# Editing a minibinder against a bacterial acetyltransferase

The target was bacterial [ribosomal protein bS18]-alanine N-acetyltransferase.

Target sequence: MVDLGPDHLPRLMEIERRSFASPWREGDFLYWFGFTGALCLGWAEADGLVAYALGYRRDQSFHLTSLAVVPERRRQGVAWTLLQRVLRWAADQGATRCTLEVRATNGAALRLYARAGFRQMERRAGYYEDPPDDGVIMEIEIL

Starting binder: SLEELYEELVNLYELMKAVAKRDPKKYKKVLKQFQKLLKKFFKLIEEVADELSEDELEEAYDKFESITQDAMHLTYEWMKEQRR

Backbone model:
């Protein structure tokens, strides 16, 4: 696992564009890298970055803002392993909960988070606009 | 001084809140100023730590953590709004 920085941007952008309908732009990642204390975690292999996670703590809650795996490494336990590392990082920072939003139509992500113990707390109609989709707000308690 | 830097951080944070929806270009400029000042504030806490009481040092780190967490939350919500 590696800390992400500007040197990772080309590969980050590749994974992001291949993973999301409304991808973050390069500038969005740069804003995030500018914060001390933000989670900027990558999984690098010999061929470069294959997955990443971003997030931040606020009070007792950690918010996972993004988690993505390059398509070629999906369904190989990469997302699960990365998610477990994120939850451990959040616990080490003193968080007692982890929260996230996910598209209601993202069945793979919904199943991943449910398997990890996240529960649906809310469904917000029209939360995503491009393309339109509901947002599912999920939360897990961590100890 | 730590007090002066913190007051400036609060002023920049409040400005970010005020312009988040109305003036995204200004938000970007103020965010860069905020992030630079935030690093300076943390560095100063570390430089003067030996001159502070335990209570003063704890308060300084709590201020740093609280304003940082608030700004990250505000910026995440702002980034989502810019993508609508």
């Amino acid at each position: 696992m590696v800390d992400l920085g500007p040197d990772h941007l080309p590969r980050l952008m590749e994974i992001e564009r291949r993973s999301f309908a409304s991808p973050w732009r390069e500038g969005d990642f740069l804003y995030w890298f500018g914060f001390t204390g933000a989670l900027c975690l990558g999984w690098a292999e010999a061929d470069g970055l294959v997955a990443y996670a971003l997030g931040y703590r606020r009070d007792q809650s950690f918010h996972l803002t993004s988690l993505a795996v390059v398509p070629e490494r999906r369904r190989q336990g990469v997302a699960w392993t990365l998610l477990q590392r994120v939850l451990r990082w959040a616990a080490d920072q003193g968080a007692t909960r982890c929260t996230l939003e996910v598209r209601a139509t993202n069945g793979a992500a919904l199943r991943l988070y449910a398997r990890a113990g996240f529960r649906q707390m809310e469904r917000r109609a029209g939360y995503y606009e491009d393309p339109p989709d509901d947002g599912v707000i999920m939360e897990i308690e961590i100890l | 001084s730590l007090e002066e830097l913190y007051e400036e951080l609060v002023n920049l944070y409040e400005l970010m809140k005020a312009v988040a929806k109305r003036d995204p270009k200004k938000y970007k400029k103020v965010l860069k100023q905020f992030q630079k000042l935030l690093k300076k504030f943390f560095k100063l806490i570390e430089e003067v730590a030996d001159e502070l009481s335990e209570d003063e040092l704890e308060e300084a780190y709590d201020k740093f953590e609280s304003i940082t967490q608030d700004a990250m939350h505000l910026t995440y919500e702002w980034m989502k709004e810019q993508r609508r």

Every structure and every effect on binding here was a computational prediction, not a measurement.

## Step 1: Leu38Gln and Arg84Lys

Introducing glutamine in place of the binder's Leu38 and lysine in place of Arg84 raised predicted binding. Leu38, on helix 2, had made no lasting contact, whereas glutamine rested against target Thr36 and hydrogen-bonded to its backbone. At the binder's tail, lysine preserved the positive charge and the salt bridge to target Glu129. Binder Glu65 also paired with target Arg57. Both edits entered the baseline, the best design so far.

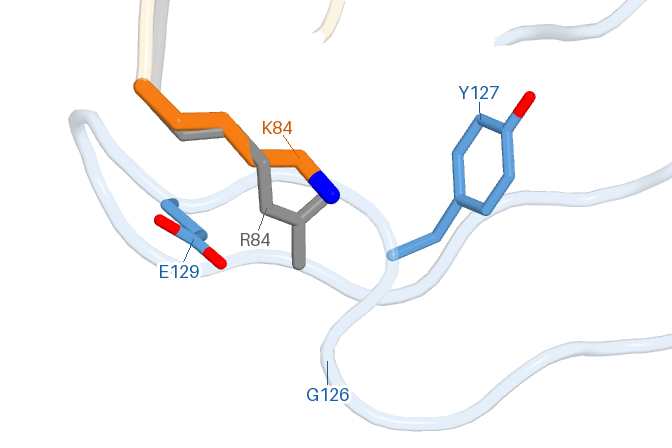
Lysine in place of Arg84 near target Gly126, Tyr127 and Glu129, with the old side chain gray, the new one orange and target residues blue. Throughout, dashed lines are the polar contacts of just the one model drawn; a bond that most other predictions lack is treated as absent in the text.

## Step 2: Lys28Tyr, Thr68Leu and Met79Phe

With tyrosine in place of Lys28, leucine in place of Thr68 and phenylalanine in place of Met79, the binder was predicted to bind better. Lys28 had touched only target Tyr31. Tyrosine, a ring with a polar tip, also lay against target Gly27 and Asp28 and hydrogen-bonded to Arg25 and Asp28.

On helix 3, threonine had grazed target Thr36, while leucine found a hydrophobic partner in Phe35. Phe79 kept methionine's contacts with target Trp24 and Asp28 and traded Tyr31 for Trp32. Any of these edits could have helped, and all were carried forward.

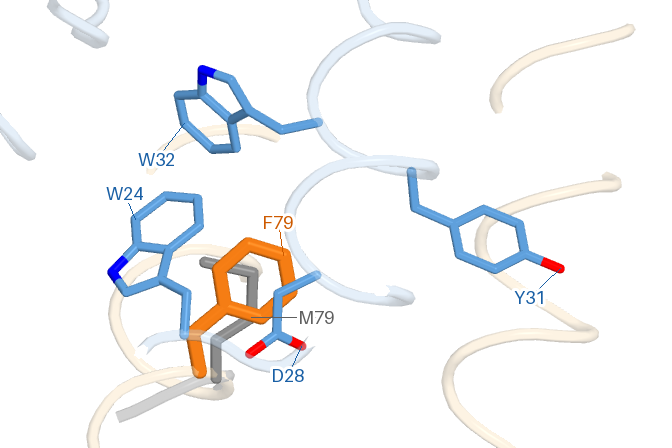
Phenylalanine in place of Met79, with target Trp24, Asp28, Tyr31 and Trp32.

## Step 3: Tyr61Arg and Trp78Phe

Versus the baseline, the variant with arginine in place of Tyr61 and phenylalanine in place of Trp78 was predicted to be about as good a binder. Neither new residue engaged the target. There was probably little to lose, since Tyr61 had no stable contact and Trp78 only brushed target Arg25 and Asp28. The baseline stayed.

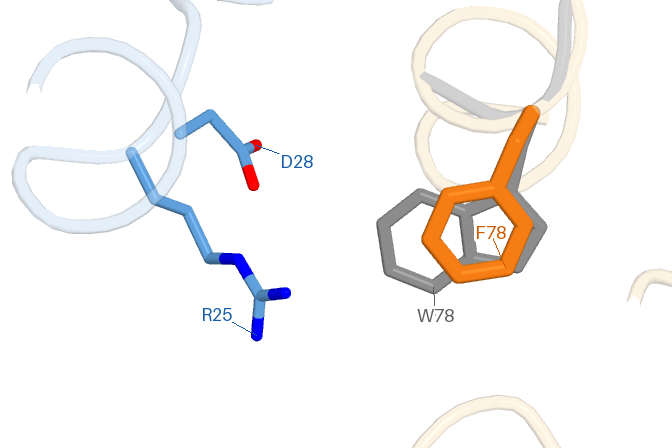
Phenylalanine in place of Trp78, with target Arg25 and Asp28.

## Step 4: Phe42Tyr and Leu74Val

Putting tyrosine in place of Phe42 and valine in place of Leu74 lowered predicted binding. Neither position held a target contact before or after, so direct interactions did not explain the drop. Valine suits helices less well than leucine and may have unsettled helix 3. Both edits were dropped.

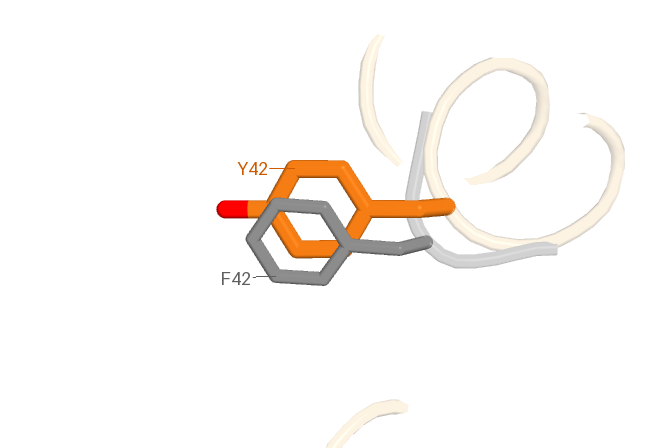
Tyrosine in place of Phe42, with no target residue near enough to draw.

## Step 5: Gln38Leu and Tyr76Asn

With leucine in place of Gln38 and asparagine in place of Tyr76, the binder was expected to bind far worse. Tyr76 had nestled among target Trp24, Trp32, Tyr56, His63 and Thr65 while hydrogen-bonding to Glu101. The smaller asparagine reached only Trp32, Tyr56 and Thr65. Leu38 also gave up a hydrogen bond to target Thr36, but underfilling the aromatic pocket seemed the likelier cause. Neither edit was kept.

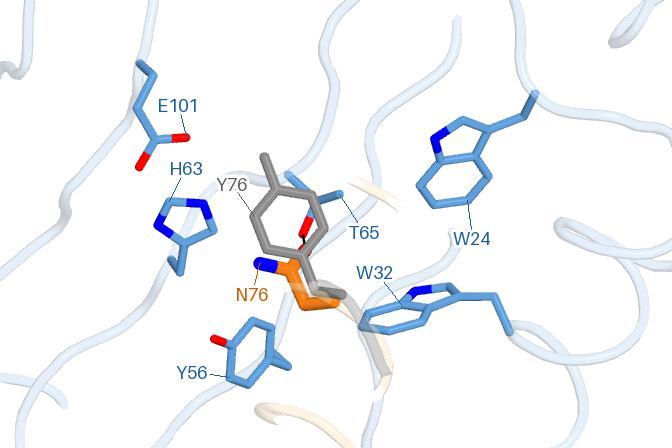
Asparagine in place of Tyr76, with target Trp24, Trp32, Tyr56, His63, Thr65 and Glu101.

## Step 6: Lys17Glu, Asp62Asn and Leu74Val

The variant with glutamate in place of Lys17, asparagine in place of Asp62 and valine in place of Leu74 was predicted to be weaker than the baseline. None of these residues, old or new, steadily touched the target. Val74 was shared with step 4, hinting at an indirect cost, although it was never tested alone. The baseline held.

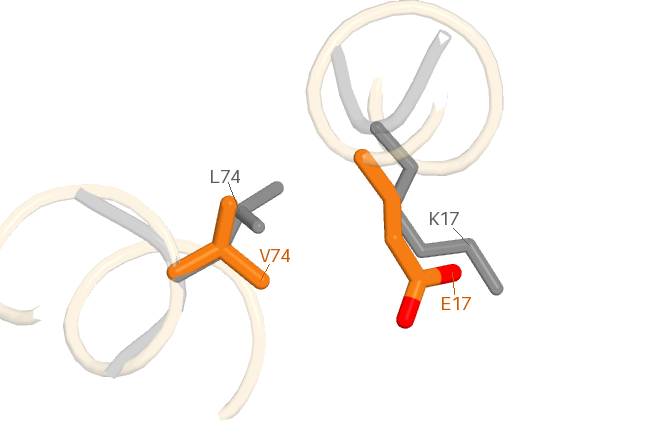
Glutamate in place of Lys17 and valine in place of Leu74, with no target residue close enough to show.

## Step 7: Lys32Phe and Gln38Ile

Introducing phenylalanine in place of Lys32 and isoleucine in place of Gln38 raised computed binding. Like the lysine, Phe32 leaned on target Tyr31, where an aromatic ring plausibly made a better partner. Ile38 merely skimmed target Thr36, suggesting that glutamine's hydrogen bond there was dispensable. Elsewhere, binder Pro24 and Phe42 gained contacts with target Arg25 and Thr36, respectively. This became the baseline.

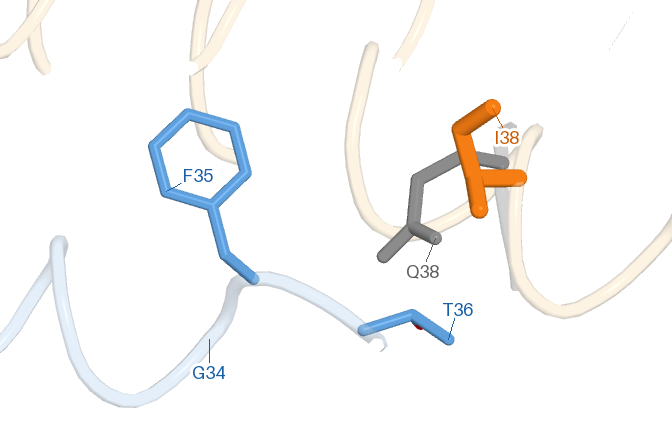
Isoleucine in place of Gln38, with target Gly34, Phe35 and Thr36.

## Step 8: Tyr28Leu and Gln69Tyr

With leucine in place of Tyr28 and tyrosine in place of Gln69, the binder was predicted to bind far worse. Leucine still met target Tyr31, but its nonpolar side chain could not replace the hydrogen bonds to Arg25 and Asp28. Tyr69 stayed against target Arg57 and Arg58 but lost glutamine's bond to the Asp59 backbone. Either loss could have mattered, and both edits were discarded.

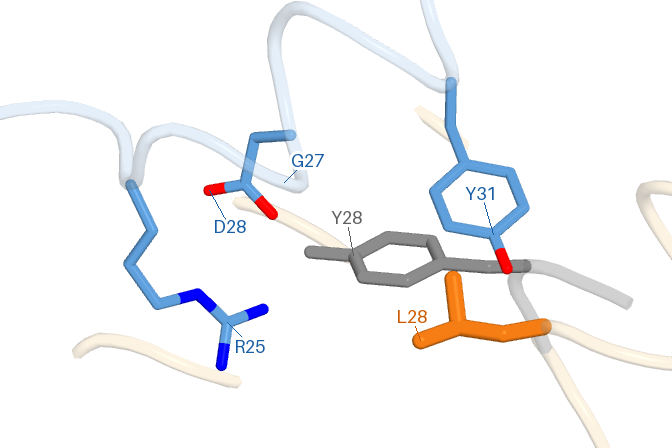
Leucine in place of Tyr28, with target Arg25, Gly27, Asp28 and Tyr31.

## Step 9: Glu65Trp and Arg83Gln

The variant with tryptophan in place of Glu65 and glutamine in place of Arg83 roughly matched the baseline in predicted binding. Trp65 exchanged a salt bridge with target Arg57 for contact with Gly37. Arg83 had paired with target Glu16, lain against Phe20 and Trp24, and hydrogen-bonded to Thr65 and Ser66. Glutamine instead bonded to the target backbone at Ser22 and Pro23. The new contacts may have offset the lost ones. The baseline was unchanged.

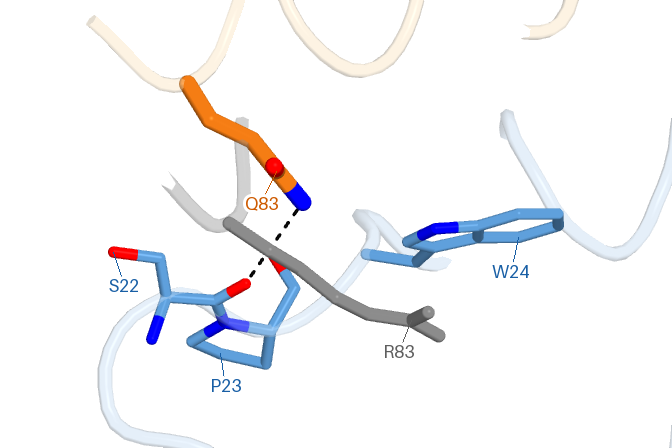
Glutamine in place of Arg83 near target Ser22, Pro23 and Trp24, with the old binder laid onto the new pose.

## Step 10: Tyr28Ala and Gln35Glu

Putting alanine in place of Tyr28 and glutamate in place of Gln35 sharply lowered predicted binding. The binder could not be placed reliably, leaving its new contacts unknown. Alanine was presumably too small to cover tyrosine's patch. Gln35 had touched target Gly34 and Phe35 and hydrogen-bonded to the Tyr31 backbone, and glutamate lacked its amide donor. Neither edit survived.

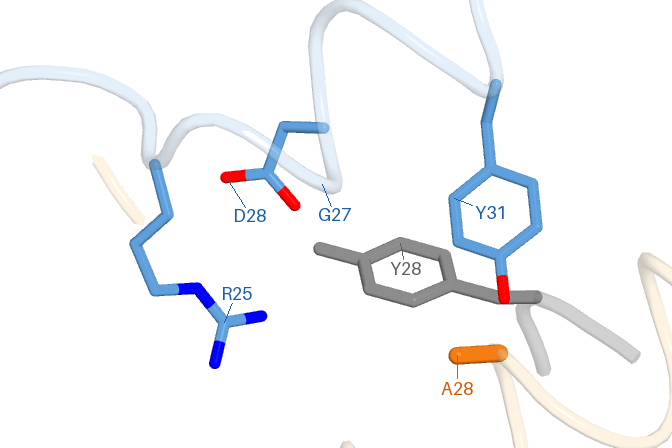
Alanine in place of Tyr28, with target Arg25, Gly27, Asp28 and Tyr31.

## Step 11: Phe32Leu, Phe79Ile and Arg83Lys

With leucine in place of Phe32, isoleucine in place of Phe79 and lysine in place of Arg83, the binder was expected to bind worse. Leu32 still touched target Tyr31, and Ile79 still met target Trp24 and Asp28, though perhaps less snugly than the rings had. Lys83 traded arginine's network for contact with target Ser22. Since step 9 had tolerated losing that network, the missing rings were plausible culprits. The baseline remained.

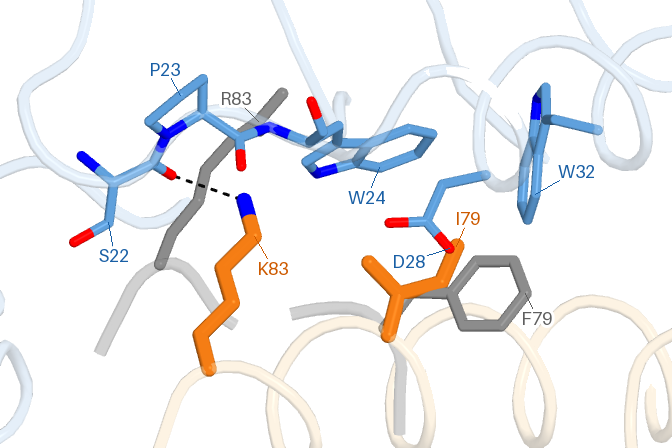
Lysine in place of Arg83 and isoleucine in place of Phe79 near target Ser22, Trp24 and Asp28, with the old binder overlaid on the new pose.

## Step 12: Phe79Met and Arg83Glu

Versus the baseline, the variant with methionine in place of Phe79 and glutamate in place of Arg83 was predicted to be much weaker. Methionine retained contact with target Trp24 and Asp28 and added Trp32, but Glu83 lost arginine's partners and scarcely reached target Ser22. A negative charge probably suited the area around target Glu16 poorly, though removing the ring may also have contributed. Both edits were rejected.

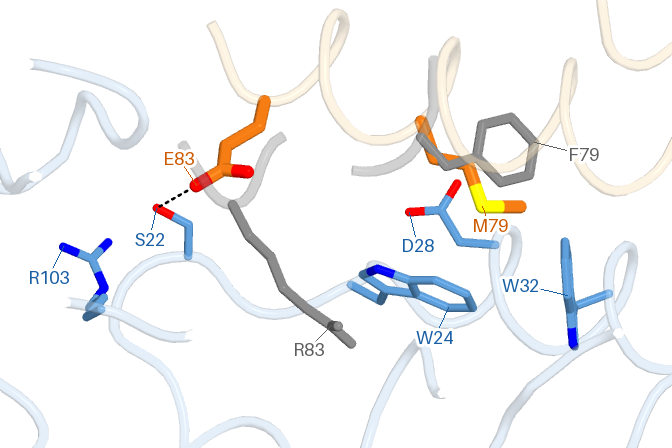
Glutamate in place of Arg83 and methionine in place of Phe79 near target Ser22, Trp24, Asp28 and Trp32, with the old binder laid onto the new pose.

## Step 13: Phe42Asn and Phe79Val

Introducing asparagine in place of Phe42 and valine in place of Phe79 greatly reduced modelled binding. Asn42 lost the contact with target Thr36. Val79 kept its packing and backbone hydrogen bond with target Trp24 but no longer reached Asp28. Removing two large hydrophobic side chains may have loosened the interface or the binder itself. Neither edit went forward.

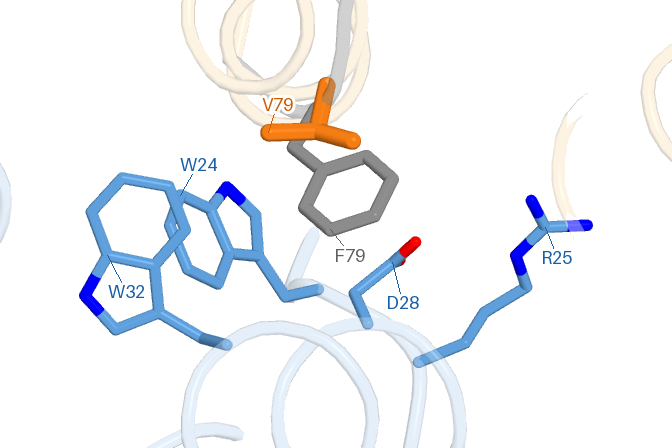
Valine in place of Phe79, with target Trp24, Arg25, Asp28 and Trp32.

## Step 14: Ala71Met and Lys84Asn

With methionine in place of Ala71 and asparagine in place of Lys84, the binder was predicted to bind far worse. No trustworthy pose emerged. Ala71 had sat against target Phe35, where methionine may not have fitted. Lys84 had lain along target Tyr127 and Tyr128, its backbone bonded to those of Glu129 and Asp130, and a shorter, neutral residue might have weakened that attachment. The baseline stood.

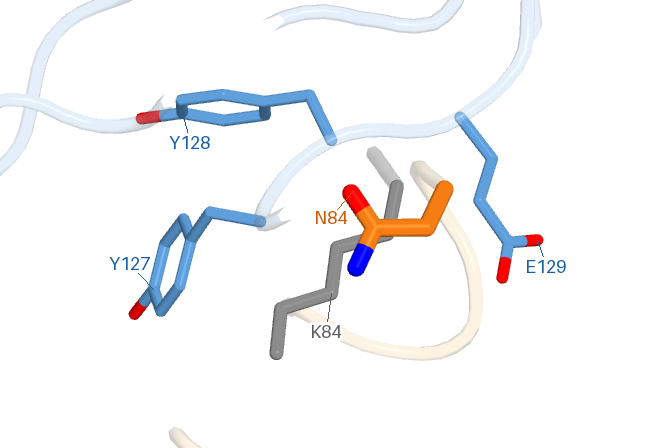
Asparagine in place of Lys84, with target Tyr127, Tyr128 and Glu129.

## Step 15: His73Arg and Tyr76Asn

The variant with arginine in place of His73 and asparagine in place of Tyr76 was computed to be a far weaker binder than the baseline. His73 had packed and hydrogen-bonded with target Tyr56 and Arg58. Arginine lost the Tyr56 contact and brought a positive charge beside Arg58, probably causing repulsion. Asn76 again missed target Trp24, His63 and Glu101, echoing step 5. Both edits were set aside.

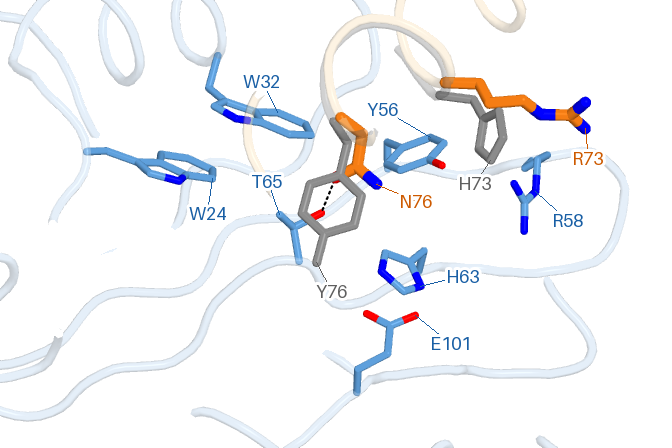
Asparagine in place of Tyr76 and arginine in place of His73, with target Trp24, Tyr56, Arg58, His63 and Glu101.

## Step 16: Asp70Trp, Gln82Glu and Arg83Glu

Putting tryptophan in place of Asp70 and glutamate in place of both Gln82 and Arg83 steeply lowered predicted binding. With no dependable pose, only the old contacts offered clues. The edits removed the charges that had paired with target Arg58 and Glu16, and altered a residue resting on target Trp24 and Arg25. Added negative charge near the target's acidic residues may have compounded the cost. None was kept.

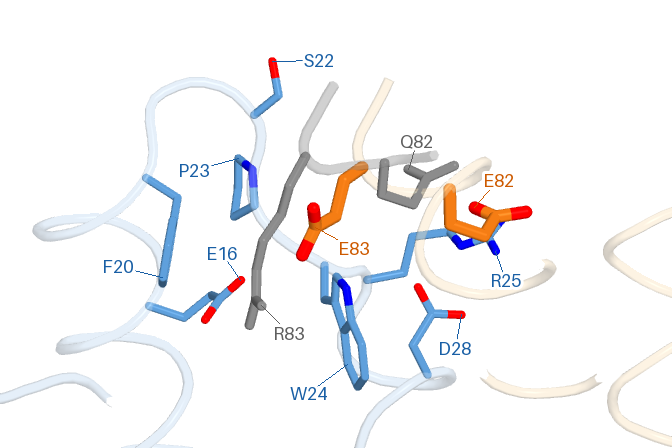
Glutamate in place of Gln82 and Arg83 near target Glu16, Trp24, Arg25 and Asp28, with the variant laid onto the earlier design's pose.

## Step 17: Leu68Met and Met72Phe

With methionine in place of Leu68 and phenylalanine in place of Met72, the binder was expected to bind much worse. Its placement was too uncertain to assign contacts. Leu68 had covered target Phe35 and Thr36, while the flexible Met72 had fitted among target Phe35, Ala38 and Tyr56. A rigid ring may have crowded that space, although the edits were not separated. Both were dropped.

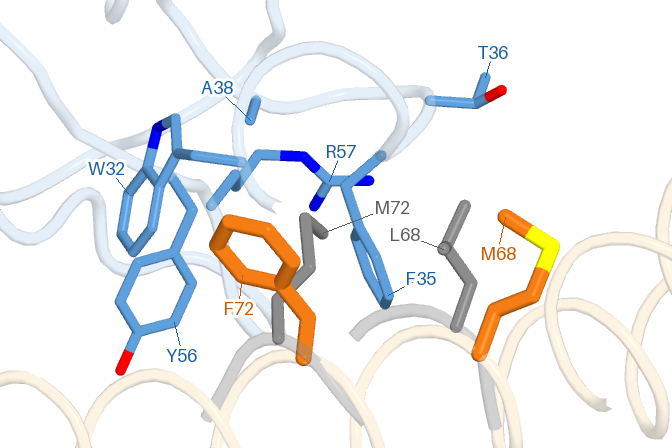
Phenylalanine in place of Met72 and methionine in place of Leu68, with target Phe35, Thr36, Ala38 and Tyr56.

## What this target wants from a binder

The best design came from step 7 and was predicted to bind far better than the start, with a confidently modelled interface. Its new residues were Tyr28, Phe32, Ile38, Leu68, Phe79 and Lys84.

Final binder: SLEELYEELVNLYELMKAVAKRDPKKYYKVLFQFQKLIKKFFKLIEEVADELSEDELEEAYDKFESILQDAMHLTYEWFKEQRK

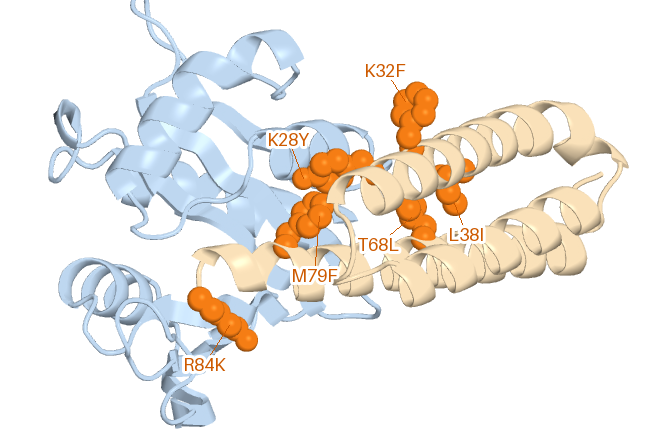
The final complex, with the target pale blue, the binder pale orange and side chains that differ from the start as orange spheres.

Because edits always came in groups, preferences at single positions remained inferences. On binder helix 2, the predictions favored aromatic rings around target Tyr31, namely a hydrogen-bonding tyrosine at 28 and phenylalanine at 32, alongside glutamine's amide at 35.

On helix 3, they favored nonpolar Leu68, small Ala71 and flexible Met72 against target Phe35, histidine at 73 beside target Tyr56 and Arg58, and the rings of Tyr76 and Phe79 around target Trp24. At the binder's end, they supported arginine or glutamine at 83 and a long, positive side chain at 84.

The predictions argued against shrinking the binder's rings at 28, 76 and 79, adding bulk at 71 or 72, and placing positive charge at 73 or negative charge at 83. They also cautioned against valine at 74, even though it made no lasting contact with the target.